Researcher: The target is an HNH endonuclease family protein from Burkholderia, possibly just one domain of it, and the binder is an 83-residue minibinder.

The target sequence is MSRLTKAQREQVRQMFGGRCAYCGTELAQRWHVDHVDPVVRAVETKRAEGGQWRLVGGPPRHPERDVESNWMPSCPPCNISKGQMSLEQWRRWLAGHVASLNAYHPIYRLAKCYGLVQETGASVVFHFERVAARAVLSGAVQ

The starting binder is GGRVKVTVEASDDGTELSVIVDASDNDGILSEEAINYTVEQVDEKAIEAGIRPTIIDVTFINVSDDQEEEKLELLELLKNFVR

Backbone model:
Amino acid sequence: MSRLTKAQREQVRQMFGGRCAYCGTELAQRWHVDHVDPVVRAVETKRAEGGQWRLVGGPPRHPERDVESNWMPSCPPCNISKGQMSLEQWRRWLAGHVASLNAYHPIYRLAKCYGLVQETGASVVFHFERVAARAVLSGAVQ
Amino acid sequence: GGRVKVTVEASDDGTELSVIVDASDNDGILSEEAINYTVEQVDEKAIEAGIRPTIIDVTFINVSDDQEEEKLELLELLKNFVR
């Protein structure tokens, strides 16, 4: 992600008022321009002795996706977690965390049992989707 | 006890992650829950280190020979973290 001018990069940062397009948190000094629809690198899987495997990244399969309409400002945790997943793959991944916490994390279950945390049952809705929904309800075009 | 043990380390230059999945205390089984847990440990380490690696090394310890399909499923999911 290195072909944007300083002006293009600043435009992306300000797209949601200096907030991450996905989680809506204020962006720090370190932030990323994300491809909503990823360029997807070919990843080679190599097997070695002793039960070792090596996953090695290759060139992008979809370089044509590096266009302004596919750029979003993202905080490092969202950018890193999304990785090369499509938006819908990542939505499913994020939605699965509560089940994982219940299955694998007794400390989480105890915190919930004692009312220190509550599960809301909410769907994963990204900040840019909420902004778009508010614009529709107000009668403004996005 | 009764689950896989996962160790994830980042290289000093941040270009590699080393993932060790040890099923010794899980009867050699790589269950769907263990796969998801492993992916979560990798995700957490990548976020903590602030990087996406170009190489991920995965080592399976004491995973039963009949779990090859499960190994491949995990490897496919981990490709999403490679830059």
């Amino acid at each position: 992600m290195s072909r944007l001018t300083k002006a293009q990069r600043e435009q992306v940062r300000q797209m949601f008022g200096g907030r991450c397009a996905y989680c809506g948190t204020e962006l720090a000094q370190r932030w990323h321009v994300d491809h909503v629809d990823p360029v997807v690198r070919a990843v080679e899987t190599k097997r070695a002795e002793g039960g070792q495997w090596r996953l090695v990244g290759g060139p992008p399969r979809h370089p044509e996706r590096d266009v302004e309409s596919n750029w979003m400002p993202s905080c490092p945790p969202c950018n890193i977690s999304k990785g090369q997943m499509s938006l819908e793959q990542w939505r499913r991944w994020l939605a699965g965390h509560v089940a994982s916490l219940n299955a694998y994390h007794p400390i989480y279950r105890l915190a919930k049992c004692y009312g220190l945390v509550q599960e809301t049952g909410a769907s994963v809705v990204f900040h840019f989707e909420r902004v778009a929904a508010r614009a529709v309800l107000s009668g403004a075009v996005q | 006890g009764g689950r896989v043990k996962v160790t994830v380390e980042a290289s000093d230059d941040g270009t590699e992650l080393s993932v060790i999945v040890d099923a010794s205390d899980n009867d050699g089984i790589l269950s769907e829950e263990a796969i998801n847990y492993t992916v979560e440990q990798v995700d957490e380490k990548a976020i903590e280190a602030g990087i996406r690696p170009t190489i991920i090394d995965v080592t399976f310890i004491n995973v039963s020979d009949d779990q090859e399909e499960e190994k491949l499923e995990l490897l496919e999911l981990l490709k999403n973290f490679v830059r």

What does the site look like?

Modeller: The binder's first helix lies against the target's helical residues Pro77, Ile80, Ser81, Trp93, His97 and Tyr104. Its third strand pairs with the target's backbone from Gly51 to Gly57, and its second helix reaches the target's Trp53, Leu55 and Met85. All structures and outcomes here come from computation, not measurement.

Researcher: Each mutant is compared with the reference, the best design so far. What do Asp43His and Ile55Asp do to the starting binder?

Modeller: Computed binding goes down. His43 still touches the target's Ser81 and Trp93 but lacks the aspartate's hydrogen bond to Ser81. On the binder's strand, Asp55 gains a salt bridge to the target's Arg54 and gives up isoleucine's contact with Val56. The new charge pair apparently doesn't cover the losses.

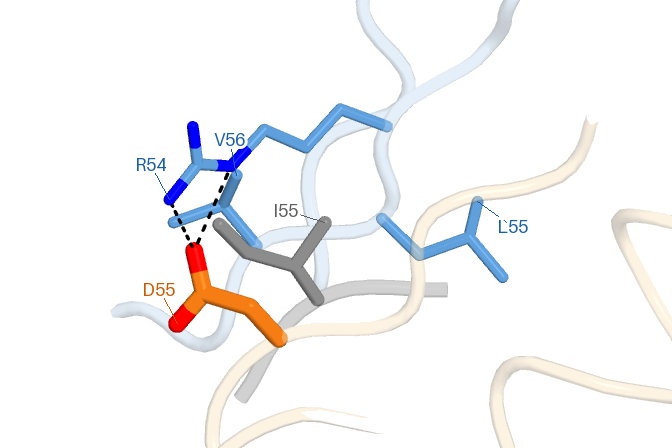
Ile55Asp beside the target's Arg54, Leu55 and Val56, with the old side chain gray, the new one orange and target residues blue. Only one of the repeated predictions is pictured each time, with dashes for its possible hydrogen bonds; the discussion ignores those that don't recur across predictions.

Researcher: What about Ile56Asn with Phe60Tyr?

Modeller: That is predicted to be very damaging, and the binder finds no reliable placement. In the reference, Ile56 rests on the target's Leu55 and Phe60 on Trp53, and both make backbone hydrogen bonds to the target. Each swap adds polarity, which may disturb this greasy seam.

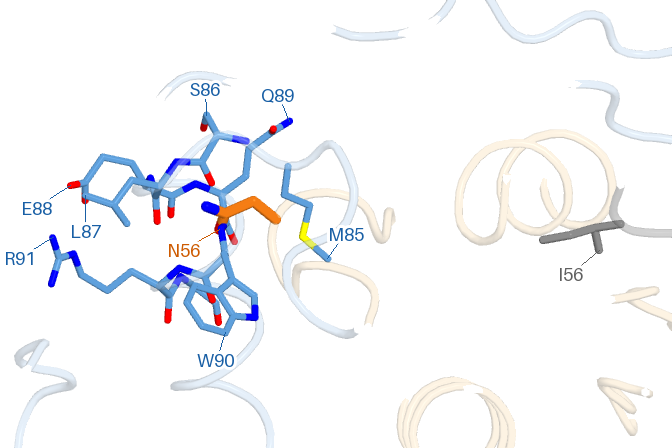
Ile56Asn laid onto the reference pose, with target residues Met85 to Arg92.

Researcher: And Glu33Ile with Glu40Val?

Modeller: Computed binding drops sharply, leaving no trustworthy complex. The binder's Glu33 normally touches the target's Tyr104, while Glu40 lies against Trp93 and hydrogen-bonds to His97 and Ser100. Valine cannot make those bonds, and both new residues are branched near the backbone, which helices tend to disfavor.

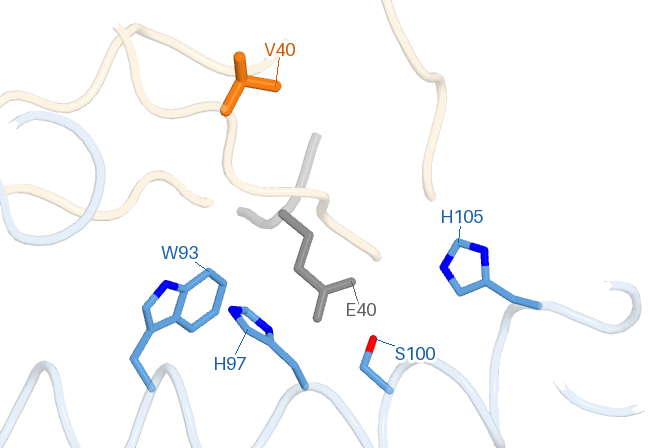
Glu40Val laid onto the reference pose, with the target's Trp93, His97, Ser100 and His105.

Researcher: How do Arg3Leu and Thr54Ile fare?

Modeller: Computed binding falls a long way, and the binder sits differently. Its Arg3 touches the target's Tyr104 and hydrogen-bonds to that residue's backbone, whereas Leu3 holds nothing consistently. Ile54 keeps threonine's backbone bond to the target's Gly57, but the first helix loses contacts with the target's Trp93, Ser100 and Ile80. The lost arginine anchor is a plausible cause.

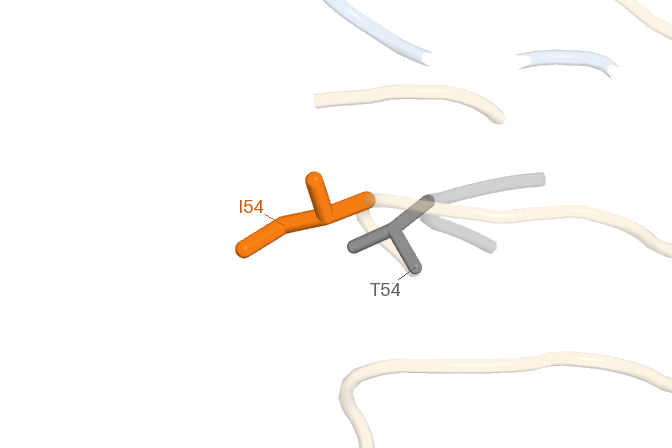
Thr54Ile, with no target residue close enough to draw.

Researcher: What happens with Gly50Ala and Asn80Arg?

Modeller: The pair is predicted to be severely damaging, with no dependable pose. The binder's Gly50 only brushes the target's Ile80, but its loop may need glycine's flexibility. The binder's Asn80 bonds backbone to backbone with the target's Gln84 and touches Met85, where arginine could be too large.

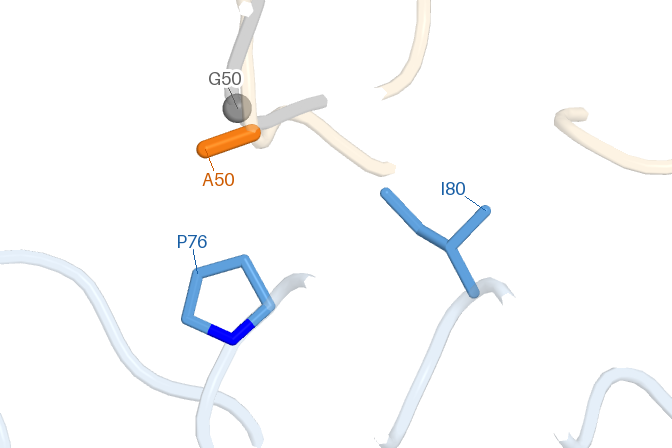
Gly50Ala near the target's Pro76 and Ile80.

Researcher: And Glu33Phe with Thr59Val?

Modeller: Computed binding goes far down, and the placement becomes uncertain. The binder's Glu33 touches the target's Tyr104, so a ring might seem suitable, but nothing here supports stacking. Its Thr59 only grazes the target's Gly50 to Gln52, so the contacts explain little.

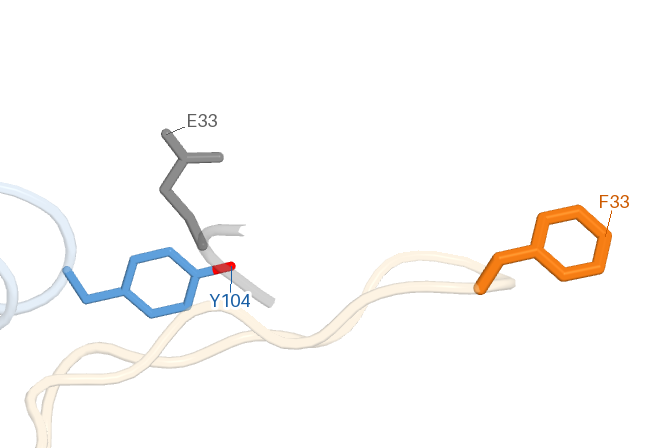
Glu33Phe laid onto the reference pose, beside the target's Tyr104.

Researcher: How about Glu33Leu with Ile51Gly?

Modeller: The prediction is heavily damaging, with no settled arrangement. Leucine removes the binder's charge beside the target's Tyr104, and glycine removes a loop side chain that skims the target's Ile80. This mutant cannot separate the two effects.

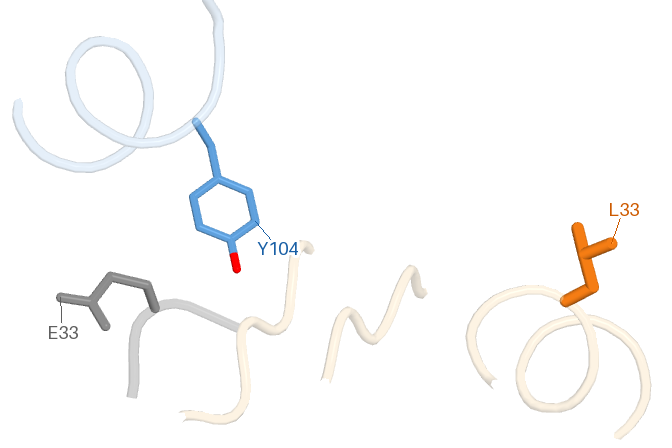
Glu33Leu laid onto the reference pose, beside the target's Tyr104.

Researcher: What comes of Tyr37Phe and Ile51Leu?

Modeller: Computed binding declines steeply, and no convincing complex forms. The binder's Tyr37 leans on the target's Tyr104 and loses only a hydroxyl, while Ile51, marginally touching the target's Ile80, merely changes shape. The contacts don't account for so large an effect.

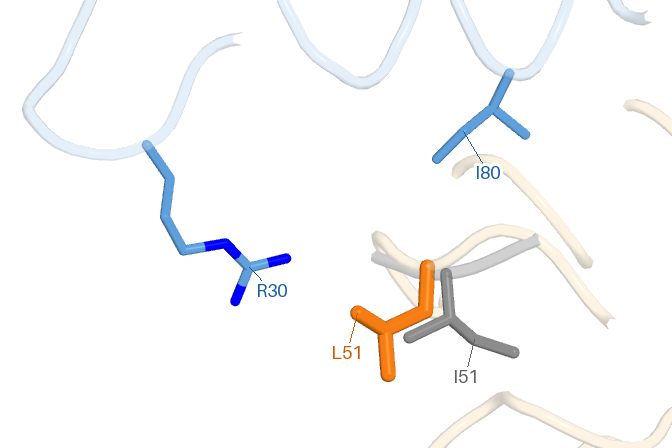
Ile51Leu near the target's Arg30 and Ile80.

Researcher: And Glu33Met with Val39Leu?

Modeller: These are predicted to be highly damaging, again without a credible pose. The binder's Val39 fits against the target's Trp93, where leucine may crowd the ring. This is also another hydrophobic replacement for Glu33, suggesting that the spot by the target's Tyr104 prefers a polar residue, though a second swap accompanies it every time.

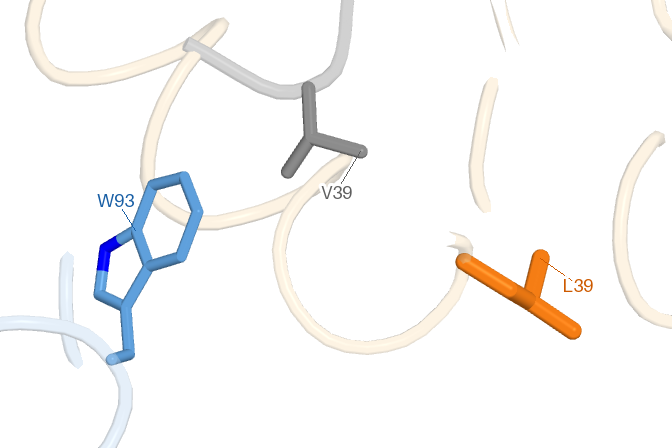
Val39Leu laid onto the reference pose, beside the target's Trp93.

Researcher: What do Asn26Asp and Ile51Gly do?

Modeller: Computed binding goes up, and this mutant becomes the reference. The binder's residue 26 makes no lasting target contact in either form, and Gly51 just grazes the target's Arg30 and Ile80. Elsewhere, the binder's Val4, Glu33 and Phe81 gain contacts with the target's Tyr104, Ala103 and Ser81 respectively, while its Glu68 loses a salt bridge to the target's Arg47. The loops may let the binder settle better. Since Ile51Gly can be accommodated, suspicion for its earlier loss shifts toward Glu33Leu.

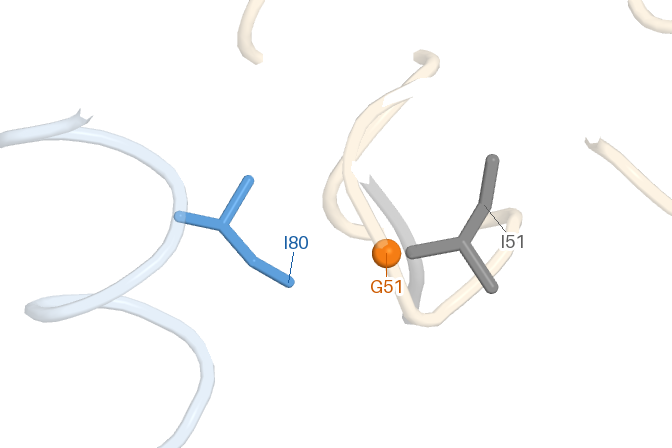
Ile51Gly near the target's Ile80.

Researcher: On that reference, what about Asn80Tyr and Arg83Gln?

Modeller: Computed binding plunges, and the binder has no reliable position. Its Arg83 hardly reaches the target's Arg41 and Gly57, whereas its Asn80 sits directly against the target's Gln84 and Met85. Tyrosine, like arginine earlier, may be too bulky there.

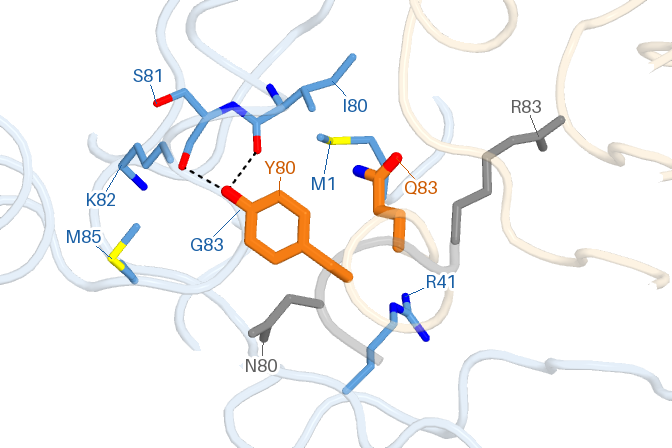
Asn80Tyr and Arg83Gln, with target residues including Arg41, Ile80, Gly83 and Met85.

Researcher: And Val8Ile with Thr15Ser?

Modeller: They are predicted to be advantageous, so both join the reference. Neither binder position, one in the first strand and one in a loop, holds the target before or after. The binder's Asp43 even loses its packing against the target's Trp93. The contacts don't explain the gain, which might arise within the binder's fold.

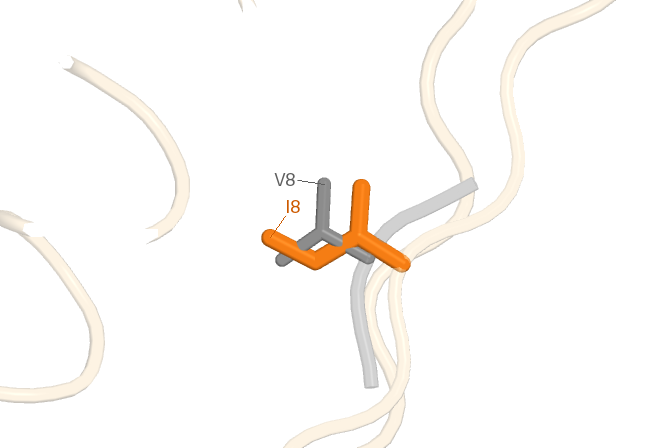
Val8Ile, with no target residue near enough to show.

Researcher: How do Ile47Val and Gly50Asp compare?

Modeller: Computed binding goes down markedly. The binder's Ile47 covers the target's Pro77 and Ile80, but the shorter valine only brushes Arg30. Asp50 forms a salt bridge with the target's own Arg3, yet the binder's Glu40 and Asp43 lose their contacts with the target's Trp93, and Asp43 its bond to Ser81. The new bridge seems poor compensation for a loosened helix.

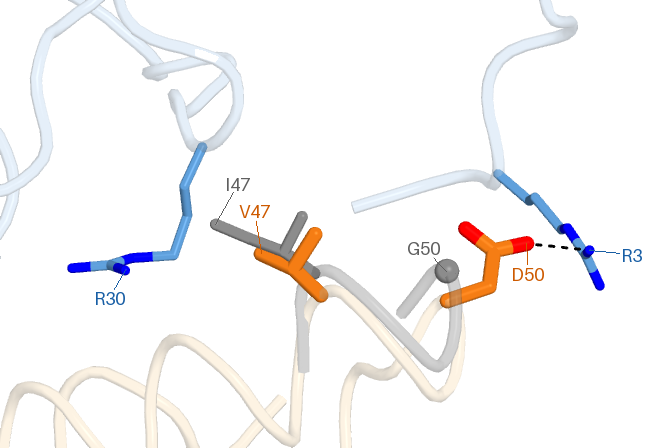
Ile47Val and Gly50Asp, with the old binder laid onto the new pose, near the target's Arg3 and Arg30.

Researcher: What about Ala34Leu with Asp43His?

Modeller: That combination is predicted to be very damaging. Leu34 presses on the target's Tyr104, which alanine scarcely reaches, but the binder's Arg3 loses its hold there, perhaps crowded out. His43 touches the target's Ile80 and Ser81 without aspartate's hydrogen bonds to Ser81 and Trp93. The binder's Phe81 also leaves the target's Met85.

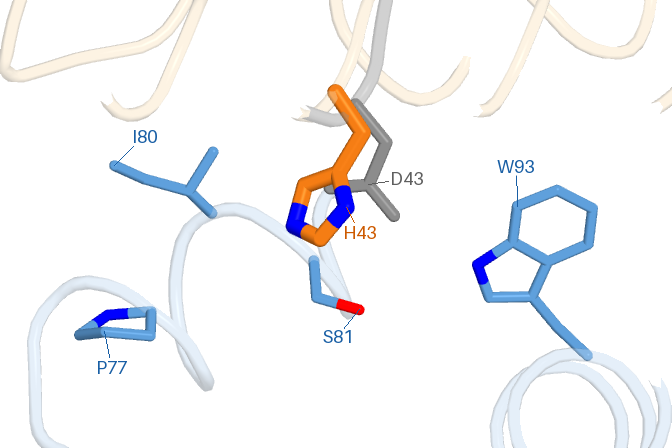
Asp43His among the target's Pro77, Ile80, Ser81 and Trp93.

Researcher: And Val39Ile with Arg52Met?

Modeller: Computed binding is much lower, and the binder moves. Its residue 39 trades the target's Trp93 for Ile80, and residue 52 leaves the target's Gly83 to hover by His32 and Asn79. New contacts form, but the binder's Arg3 and Tyr37 both lose the target's Tyr104. As with leucine, extra bulk at position 39 may fit poorly against the tryptophan.

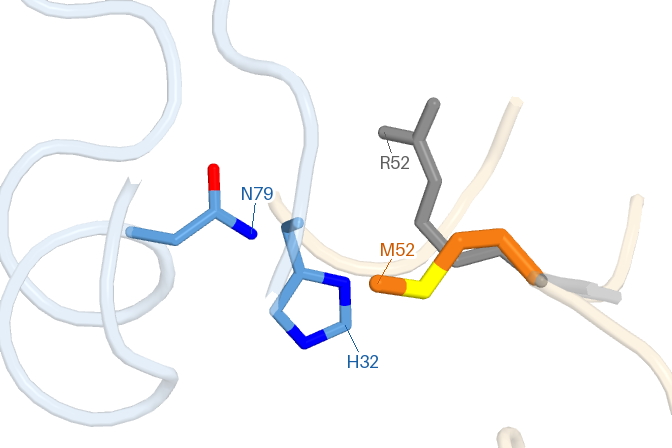
Arg52Met, with the old binder laid onto the new pose, near the target's His32 and Asn79.

Researcher: What do Val58Pro and Leu75His do?

Modeller: Computed binding falls drastically, with no believable pose. The binder's Val58 pairs with the backbone of the target's Trp53, and proline, lacking an amide hydrogen, is a poor strand partner. Histidine also puts a polar ring where the binder's Leu75 rests on that tryptophan. Either could be responsible.

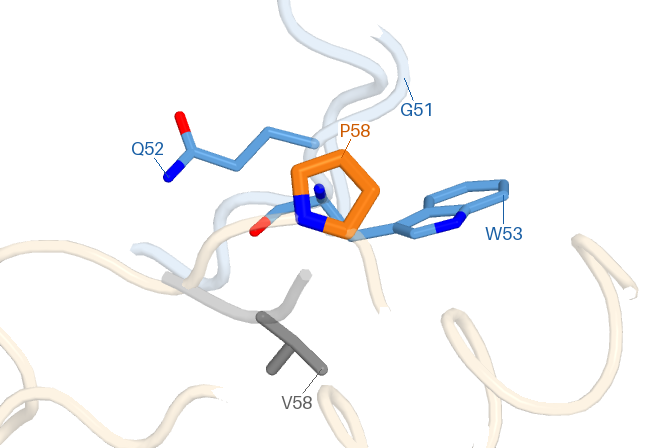
Val58Pro laid onto the reference pose, beside the target's Gly51, Gln52 and Trp53.

Researcher: And Asp43Met with Leu78Ala?

Modeller: This mutant is predicted to be advantageous and becomes the reference. Met43 gives up aspartate's hydrogen bonds but lies against the target's Ser81, Trp93 and His97. Its flexible, nonpolar chain may follow that surface better than a rigid histidine. Ala78, like the leucine, only skims the target's Leu55, while the binder's neighboring Leu77 gains contact with Trp93. The two swaps cannot be credited separately.

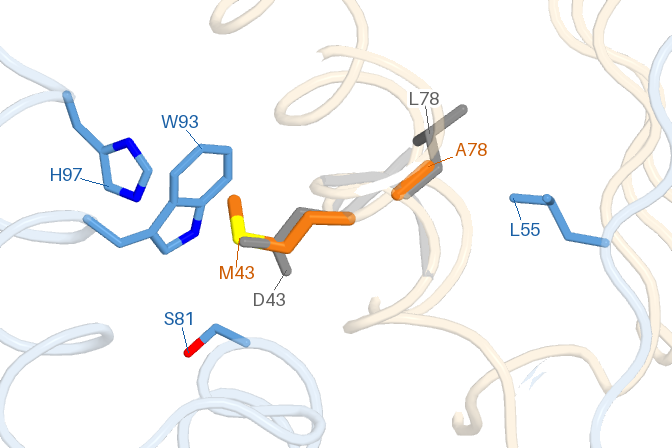
Asp43Met and Leu78Ala, with the target's Leu55, Ser81, Trp93 and His97.

Researcher: Which design is best overall?

Modeller: That one, carrying Val8Ile, Thr15Ser, Asn26Asp, Asp43Met, Ile51Gly and Leu78Ala. Its computed binding is far above the starting binder's, and its interface is predicted with confidence.

Its sequence is GGRVKVTIEASDDGSELSVIVDASDDDGILSEEAINYTVEQVMEKAIEAGGRPTIIDVTFINVSDDQEEEKLELLELAKNFVR

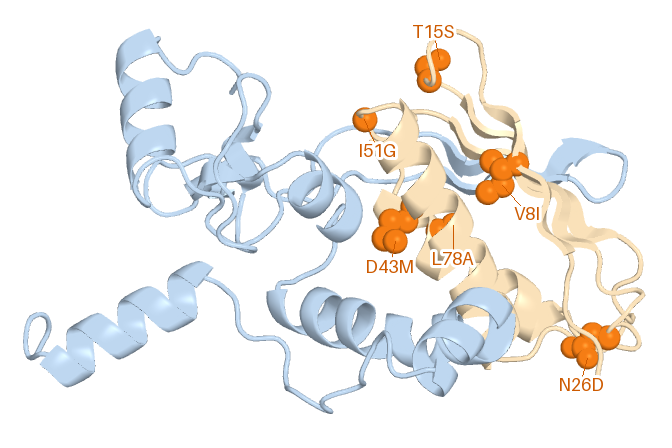
The whole final complex, with the target pale blue, the binder pale orange and side chains that differ from the start as orange spheres.

Researcher: So what does this target want from a binder?

Modeller: The predictions favor nonpolar cover for the target's Trp93, supplied by the binder's compact Val39, flexible Met43, Leu77 and Phe81, with Glu40 hydrogen-bonding to the target's His97 and Ser100. The binder's Arg3 and Tyr37 should hold the target's Tyr104, and its Ile47 should cover Pro77 and Ile80. They also favor intact backbone pairing through binder residues 54, 56 and 58, with hydrophobic Ile56, Phe60 and Leu75 against the target's Leu55 and Trp53, and a modest side chain like the binder's Asn80 beside the target's Met85.

Because the swaps come in pairs, the warnings are inferences. In the binder, the predictions argue against hydrophobic residues at 33, extra bulk at 34, 39 or 80, histidine at 43, replacing Gly50, proline or added polarity along the paired strand, and salt bridges gained at the cost of nonpolar contact.